# Minibinder design against a Brevundimonas Mrr-like domain

The target is the restriction system protein Mrr-like N-terminal domain-containing protein from Brevundimonas.

Target sequence: MPRGAIDYNRLQQADLTVVAMQIALEHGGAIQTAHLKDLMVQKYRPQGADAQLNANWQENFRQVVGNIISNRRRMQTSMFNLRYADKIRGGFRLTQLGRDFLETVPT

Starting minibinder: QKPFSFKRSMREAGRLSLRLLREEGRSQSEIFEFLVKLHQFMRKNESRIRTDEEFDRLYLSFFEEERKKQ

Backbone model:
Amino acid sequence: MPRGAIDYNRLQQADLTVVAMQIALEHGGAIQTAHLKDLMVQKYRPQGADAQLNANWQENFRQVVGNIISNRRRMQTSMFNLRYADKIRGGFRLTQLGRDFLETVPT
Amino acid sequence: QKPFSFKRSMREAGRLSLRLLREEGRSQSEIFEFLVKLHQFMRKNESRIRTDEEFDRLYLSFFEEERKKQ
């Protein structure tokens, strides 16, 4: 597969948490869940042959993104359990601790 | 000669950790969990770290201990 193919193996919930926090940072430190889903769909949308093979991809992917916000108790590495973010109405806001953590993540 | 910067040193430690753990074949999830633990540990000790040498010593000690647990 060409390098431009989908990196689904990088879509584990832990990896998506970092991307979600990075997107929130780019949007002033907070983001609504619906907007996050749109932006992450744009970022990870399969292209070419992969798009044709994954008809339900968007519905499934949006659910995965939503679970980042809702699965607080299932993951020790949830951004809320780590205190990297606070839940707000319809989305989340990064804490200073979360902003500091993103400084350590390679880009 | 750059003065010590905790934020800069954390970025460099993150890059080194990612490289070394990928070379060891660690999964992306394992690497993320490592970076979280590294961040928590170094932040806990931040007020006692004044130089690059003190940072590097603590980082290497942490890295060796975490690697042994796996």

All structures and binding outcomes here are computational predictions, and none has been measured experimentally.

## 1. S29G

S29G is predicted to be neutral. Binder position 29, in helix 2, trades a small polar side chain for none at all. Neither this variant nor the starting design can be placed reliably on the target, so there are no contacts to compare. The starting design remains the reference, the best design so far, on which each variant is built.

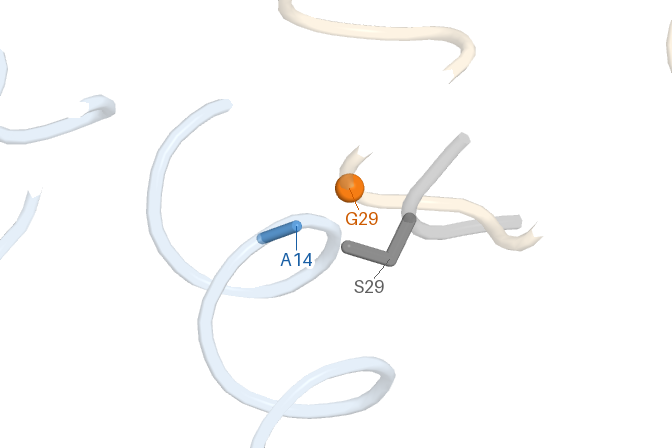
S29G near target Ala14, with the old side chain in gray, the new one in orange and target residues in blue. Dashes in these pictures mark polar contacts in a single prediction; the discussion ignores those that don't recur across predictions.

## 2. H39L

H39L, also in helix 2, is predicted to be deleterious. Leucine replaces a ring that can form hydrogen bonds with a purely hydrophobic side chain. The binder's placement is uncertain with either residue, so contacts cannot explain the loss. His39 stays.

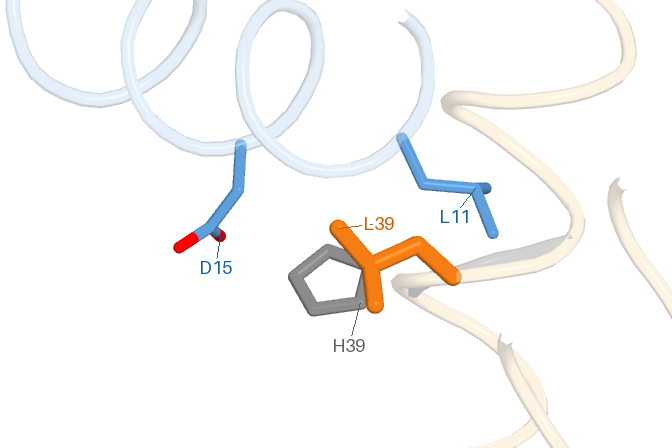
H39L with target Leu11 and Asp15, the old binder overlaid on the variant's pose.

## 3. S29M

The predicted effect of S29M is neutral. The variant does take up a defined position, with the long, nonpolar Met29 resting against target Ala14, but this brings no clear advantage. The reference is unchanged.

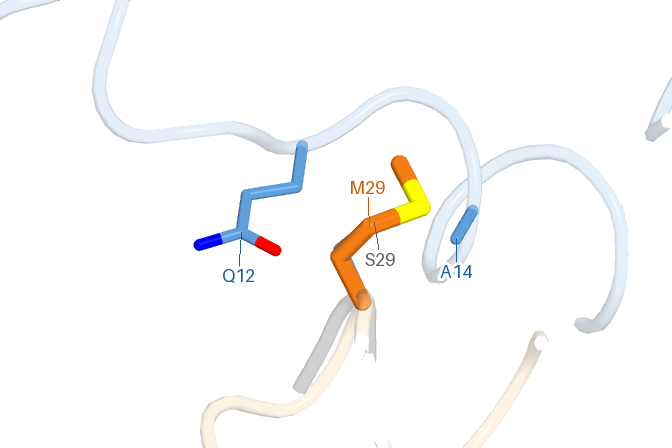
S29M beside target Gln12 and Ala14.

## 4. G14K

G14K is predicted to be deleterious. It introduces a long, positively charged side chain into binder helix 1 where there was none. Neither design has a dependable binding mode, which leaves the cause open. Gly14 is retained.

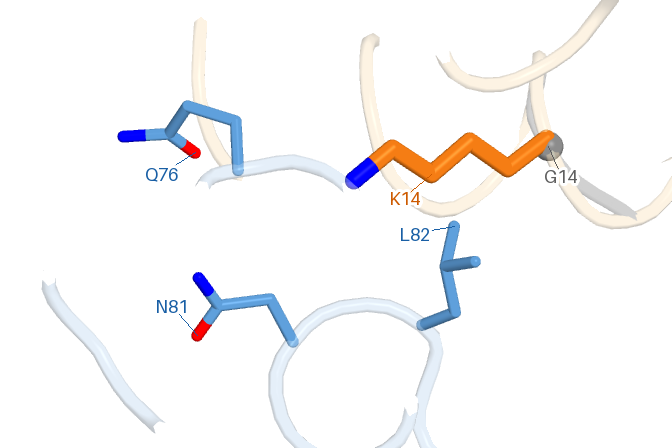
G14K with target Gln76, Asn81 and Leu82, the old binder overlaid on the variant's pose.

## 5. L18V/S29G

Together, L18V and S29G are predicted to be beneficial. The binder now settles into a defined pose. Its Val18, in helix 1, lies against Pro106 in a target loop, a natural nonpolar pairing, while Gly29 makes a backbone hydrogen bond to target Gln12.

S29G alone was neutral, which suggests that the shorter side chain at position 18 matters, either by itself or in combination with the glycine. This variant becomes the reference.

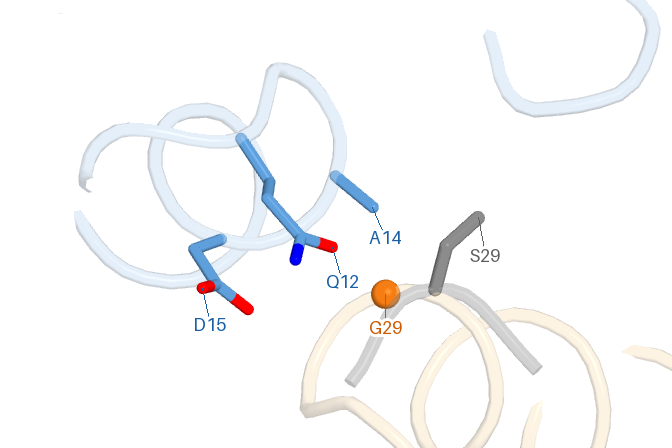
The S29G mutation of L18V/S29G, with target Gln12, Ala14 and Asp15.

## 6. Q28M

For Q28M, the prediction is neutral. Gln28 in binder helix 2 touches target Asp15, and methionine does the same. The two side chains are similar in length, and the contact appears not to depend on the glutamine amide. The reference keeps Gln28.

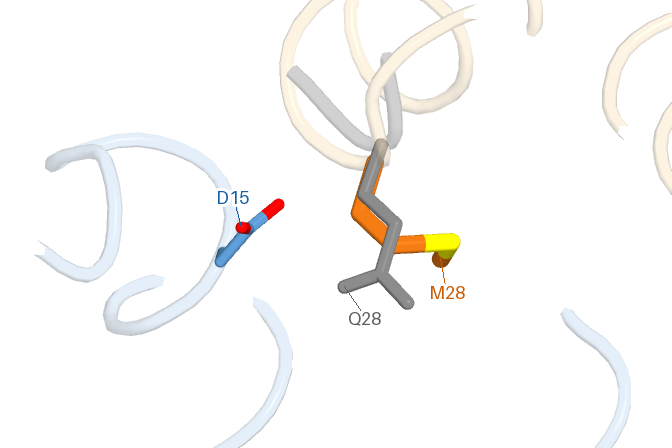
Q28M next to target Asp15.

## 7. E33S/H39E

E33S/H39E is predicted to be strongly deleterious. In the reference, both residues face the target from helix 2. Glu33 contacts target Thr77, while His39 hydrogen-bonds to Tyr84 and nestles among Tyr84, Leu97 and Phe101. The variant loses its defined pose.

Serine may be too short to replace Glu33, and glutamate at position 39 would bring a negative charge into largely hydrophobic surroundings. Either could be responsible, and both mutations are dropped.

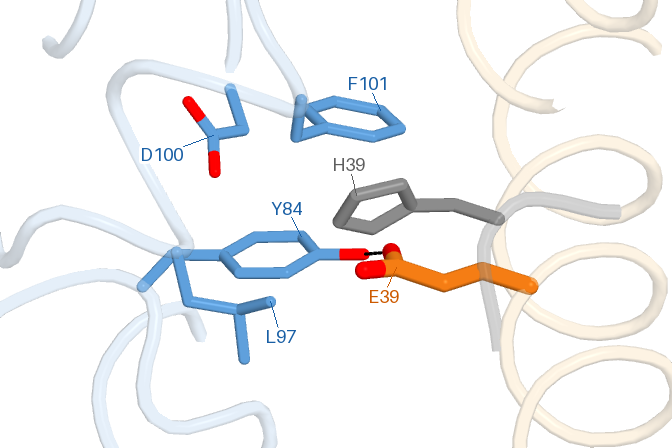
The H39E mutation of E33S/H39E, with target Tyr84, Leu97, Asp100 and Phe101.

## 8. K7Q/G14S

The pair K7Q/G14S is predicted to be deleterious. These helix 1 positions only graze the target, Lys7 at Asp100 and Glu103, and Gly14 at Thr104 and Pro106. Even so, the variant can no longer be placed reliably.

Glutamine removes a positive charge near two acidic residues, and serine may crowd a close approach between the chains. Their effects cannot be separated here, and neither is kept.

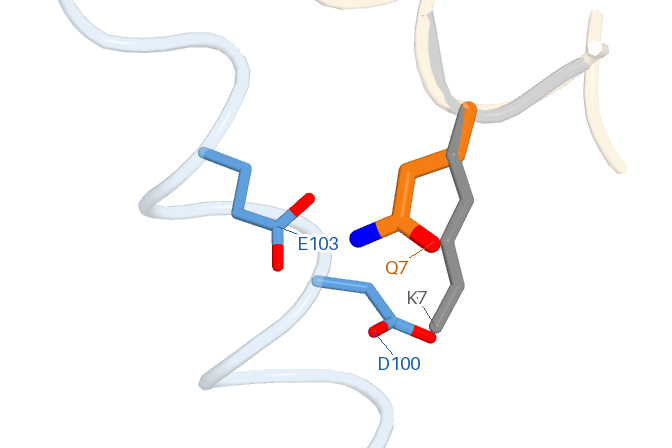
The K7Q mutation of K7Q/G14S near target Asp100 and Glu103, with the variant overlaid on the reference pose.

## 9. K7Y

On its own, K7Y is predicted to be deleterious. An uncharged aromatic ring replaces the lysine near target Asp100 and Glu103, and the binding mode becomes uncertain. Since charges attract without close packing, Lys7 may contribute more than its light contact suggests. It stays in the reference.

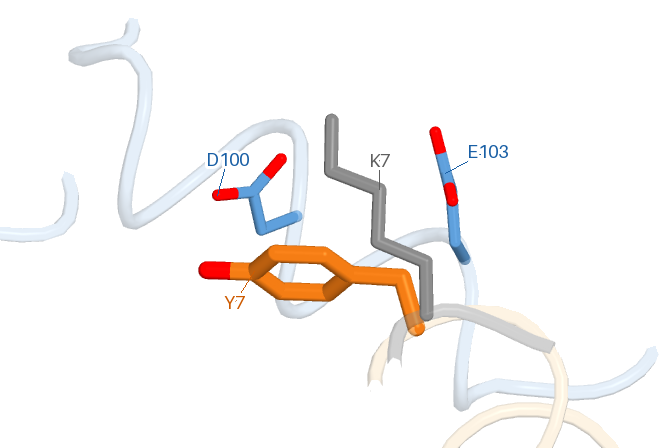
K7Y near target Asp100 and Glu103, with the variant overlaid on the reference pose.

## 10. R11Y

A deleterious effect is predicted for R11Y. Arg11, one helical turn from Lys7 on the binder, lies against target Glu103 and forms a salt bridge with it. Tyrosine offers bulk but no charge to pair with the carboxylate, a likely reason that the variant has no settled pose. Arg11 is retained.

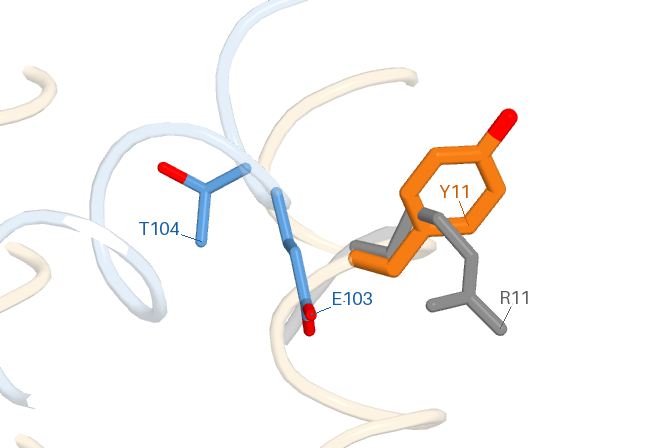
R11Y beside target Glu103 and Thr104.

## 11. K7D

K7D is predicted to be deleterious. It puts a negative charge where Lys7 approached target Asp100 and Glu103, and the pose is no longer well defined. Glutamine, tyrosine and aspartate differ widely in shape, but all lack lysine's positive charge. That shared loss is the simplest explanation, although glutamine was tried only alongside G14S. The reference stands.

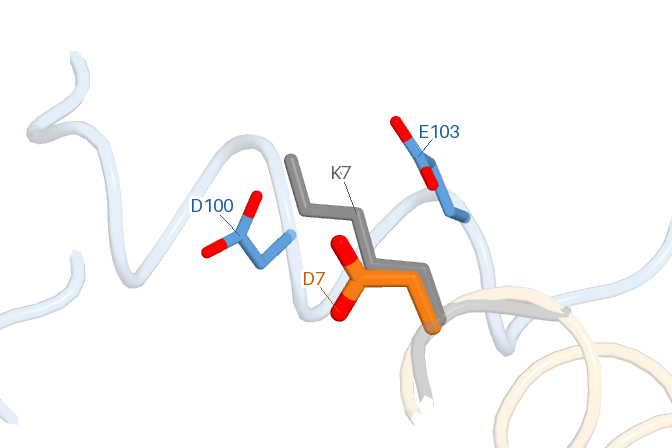
K7D near target Asp100 and Glu103, with the variant overlaid on the reference pose.

## 12. Q28N/L35Y

The prediction for Q28N/L35Y is strongly deleterious. In binder helix 2, Gln28 had contacted target Asp15 and Leu35 had rested on Phe101, whereas the variant has no reliable placement.

Tyrosine may be too large or too polar for the leucine's site. Asparagine is also shorter than both residues tolerated at position 28, and less favorable in a helix, so the loss cannot be assigned to L35Y alone. Neither mutation is carried forward.

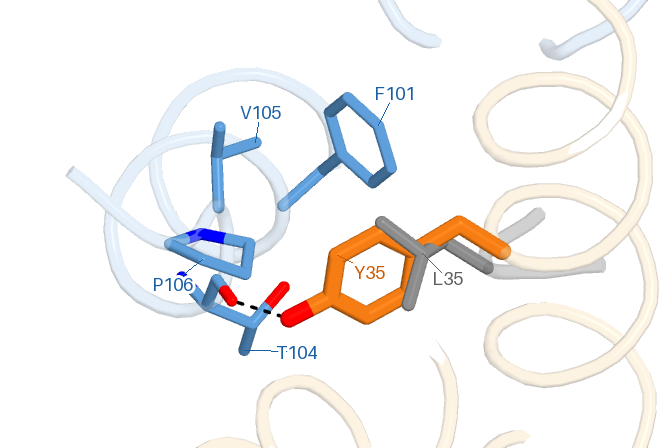
The L35Y mutation of Q28N/L35Y, with target Phe101, Thr104, Val105 and Pro106.

## 13. R43Y

R43Y is predicted to be deleterious. Arg43, further along binder helix 2, leans on target Leu97, and with tyrosine the pose becomes uncertain. Arginine's flexible chain can cover a hydrophobic residue while leaving its charged tip exposed, an arrangement that a rigid ring may be unable to copy. Arg43 remains.

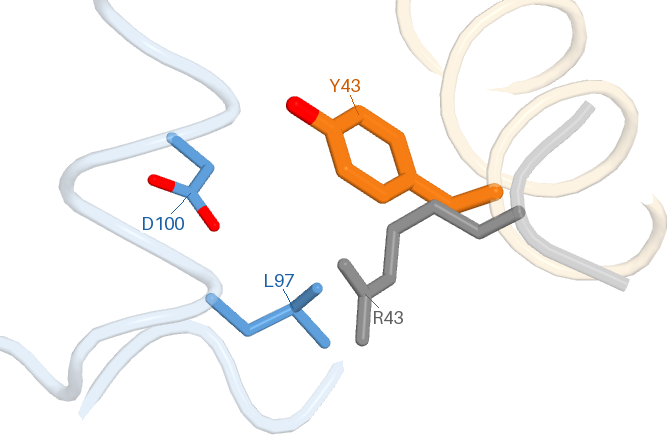
R43Y with target Leu97 and Asp100.

## 14. G29N/H39W

Combining G29N with H39W is predicted to be strongly deleterious. With the defined pose go the Gly29 backbone hydrogen bond to target Gln12 and the His39 contacts with Tyr84, Leu97 and Phe101.

Tryptophan may overfill the histidine site, and asparagine may obstruct the approach to Gln12. The two are not separated, but every variant replacing His39 has fared worse, consistent with a need for both its size and its hydrogen bonding. The reference is unchanged.

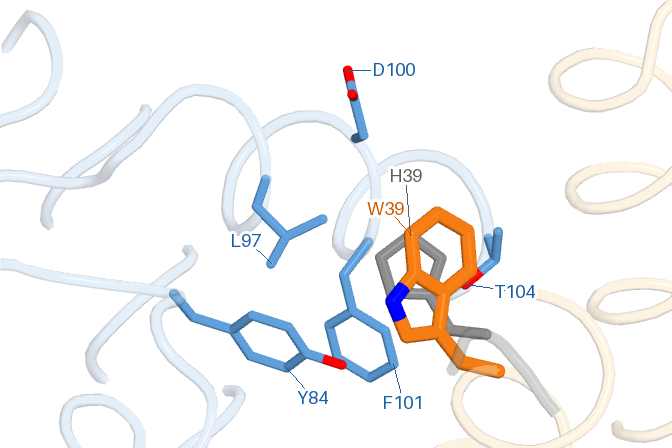
The H39W mutation of G29N/H39W, with target Tyr84, Leu97, Asp100, Phe101 and Thr104.

## 15. V36A

V36A is predicted to be strongly beneficial. Val36 in binder helix 2 touched target Leu82 and Phe101, and alanine keeps only Phe101. The gains appear elsewhere along the helix: Glu30 meets target Leu11, Glu33 forms a salt bridge with Arg10, and Leu35 reaches Val105. Binder Phe32, meanwhile, loses contact with Thr77.

Valine branches close to the backbone and may have kept the helix from seating well. Alanine removes that branch and is also a better helix former. This variant becomes the reference.

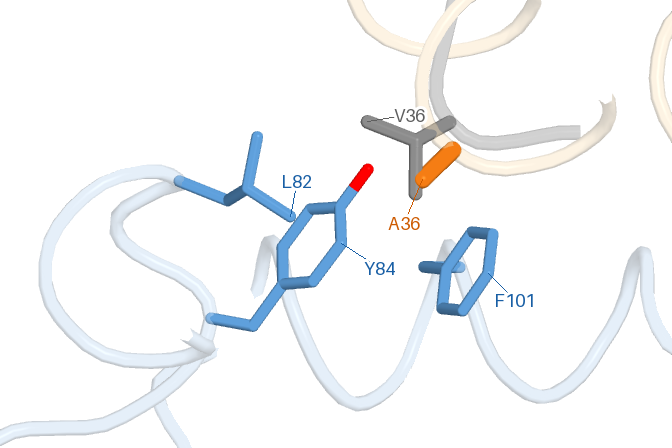
V36A with target Leu82, Tyr84 and Phe101.

## 16. F32I

F32I is predicted to be beneficial. Binder Phe32, in helix 2, contacted target Ala14, Val18 and Phe101, and isoleucine retains Ala14 and Val18. No new contact accounts for the improvement, though a compact aliphatic side chain may fit these small residues on the target helix better than a broad ring does. Ile32 joins the reference.

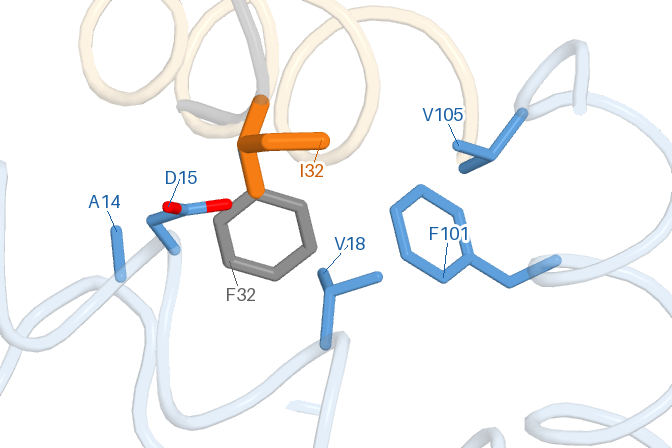
F32I with target Ala14, Asp15, Val18, Phe101 and Val105.

## 17. Q40Y/R43Y

A strongly deleterious effect is predicted for Q40Y/R43Y. Gln40 in binder helix 2 lies against target Leu82 and hydrogen-bonds to both the Leu82 backbone and Tyr84, while Arg43 covers Leu97. With two tyrosines, the binder has no dependable placement.

R43Y was already unfavorable in an earlier reference. Losing the glutamine amide, which can both donate and accept hydrogen bonds, plausibly adds to the cost, although Q40Y was not tried alone. Both mutations are discarded.

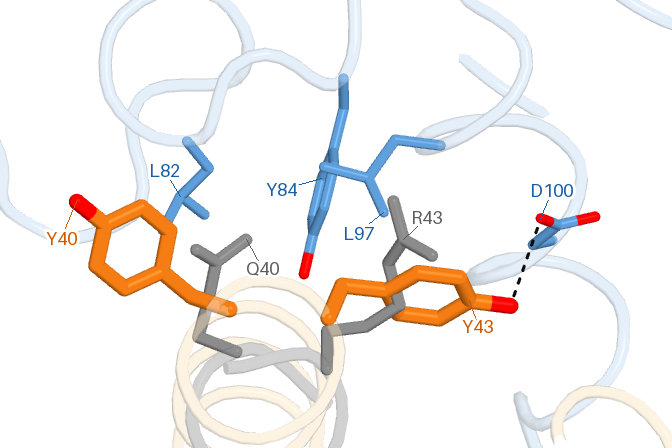
Q40Y/R43Y with target Leu82, Tyr84, Leu97 and Asp100.

## 18. R11K/A36M

R11K/A36M is predicted to be beneficial. Binder Lys11 preserves the contact and salt bridge that arginine made with target Glu103. Met36 reaches well beyond alanine, adding target Thr17, Thr77 and Leu82 to the Phe101 contact.

This wider packing is a plausible source of the gain, but neither mutation is isolated. Methionine's fit also suggests that the difficulty with valine was its shape more than its size, since an unbranched chain can leave the helix and bend into the available space. Both mutations are kept.

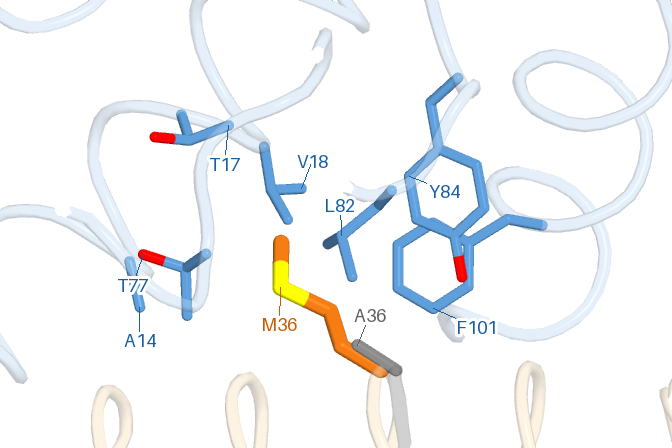
The A36M mutation of R11K/A36M, with target Ala14, Thr17, Val18, Thr77, Leu82, Tyr84 and Phe101.

## Final design

The best design overall carries R11K/L18V/S29G/F32I/V36M relative to the start. It is predicted to bind far better than the starting design, and its modelled interface is well defined.

Final sequence: QKPFSFKRSMKEAGRLSVRLLREEGRSQGEIIEFLMKLHQFMRKNESRIRTDEEFDRLYLSFFEEERKKQ

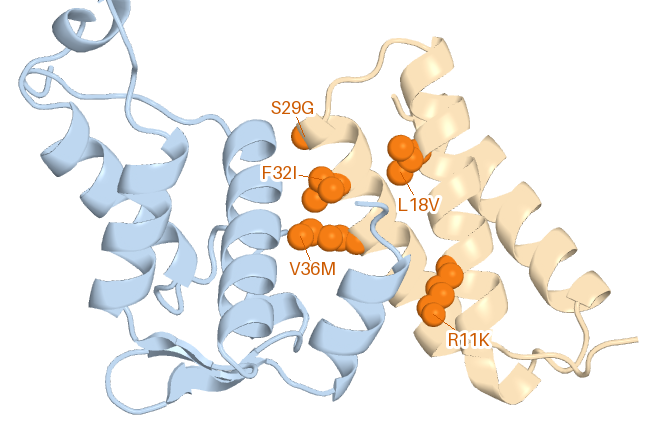
The final complex, with the target in pale blue, the binder in pale orange and side chains that differ from the start as orange spheres.

## What this target wants from a binder

The predictions favor a well-fitted hydrophobic face on binder helix 2. Ile32 suits target Ala14 and Val18, Leu35 covers Phe101 and Val105, and the long, unbranched Met36 extends among Thr17, Thr77, Leu82 and Phe101. Phenylalanine at 32 and valine at 36 are less favorable.

Polar residues border this face. The modelled interface uses His39 and Gln40 for hydrogen bonds to target Tyr84, with Gln40 also engaging the Leu82 backbone and Arg43 lying over Leu97. At the other end, binder Glu33 pairs with target Arg10, and Glu30 contacts Leu11.

On helix 1, the predictions favor positive charge at positions 7 and 11, which in the final design form salt bridges with target Asp100 and Glu103. Binder Met10 and Val18 add nonpolar contacts with Thr104 and Pro106. Glycine is the best-supported choice at 14, and at 29 in combination with Val18.

The predictions argue against removing either positive charge, replacing His39, or adding aromatic bulk. Every variant introducing tyrosine or tryptophan fares worse, although at positions 35, 39 and 40 that evidence comes only from paired mutations.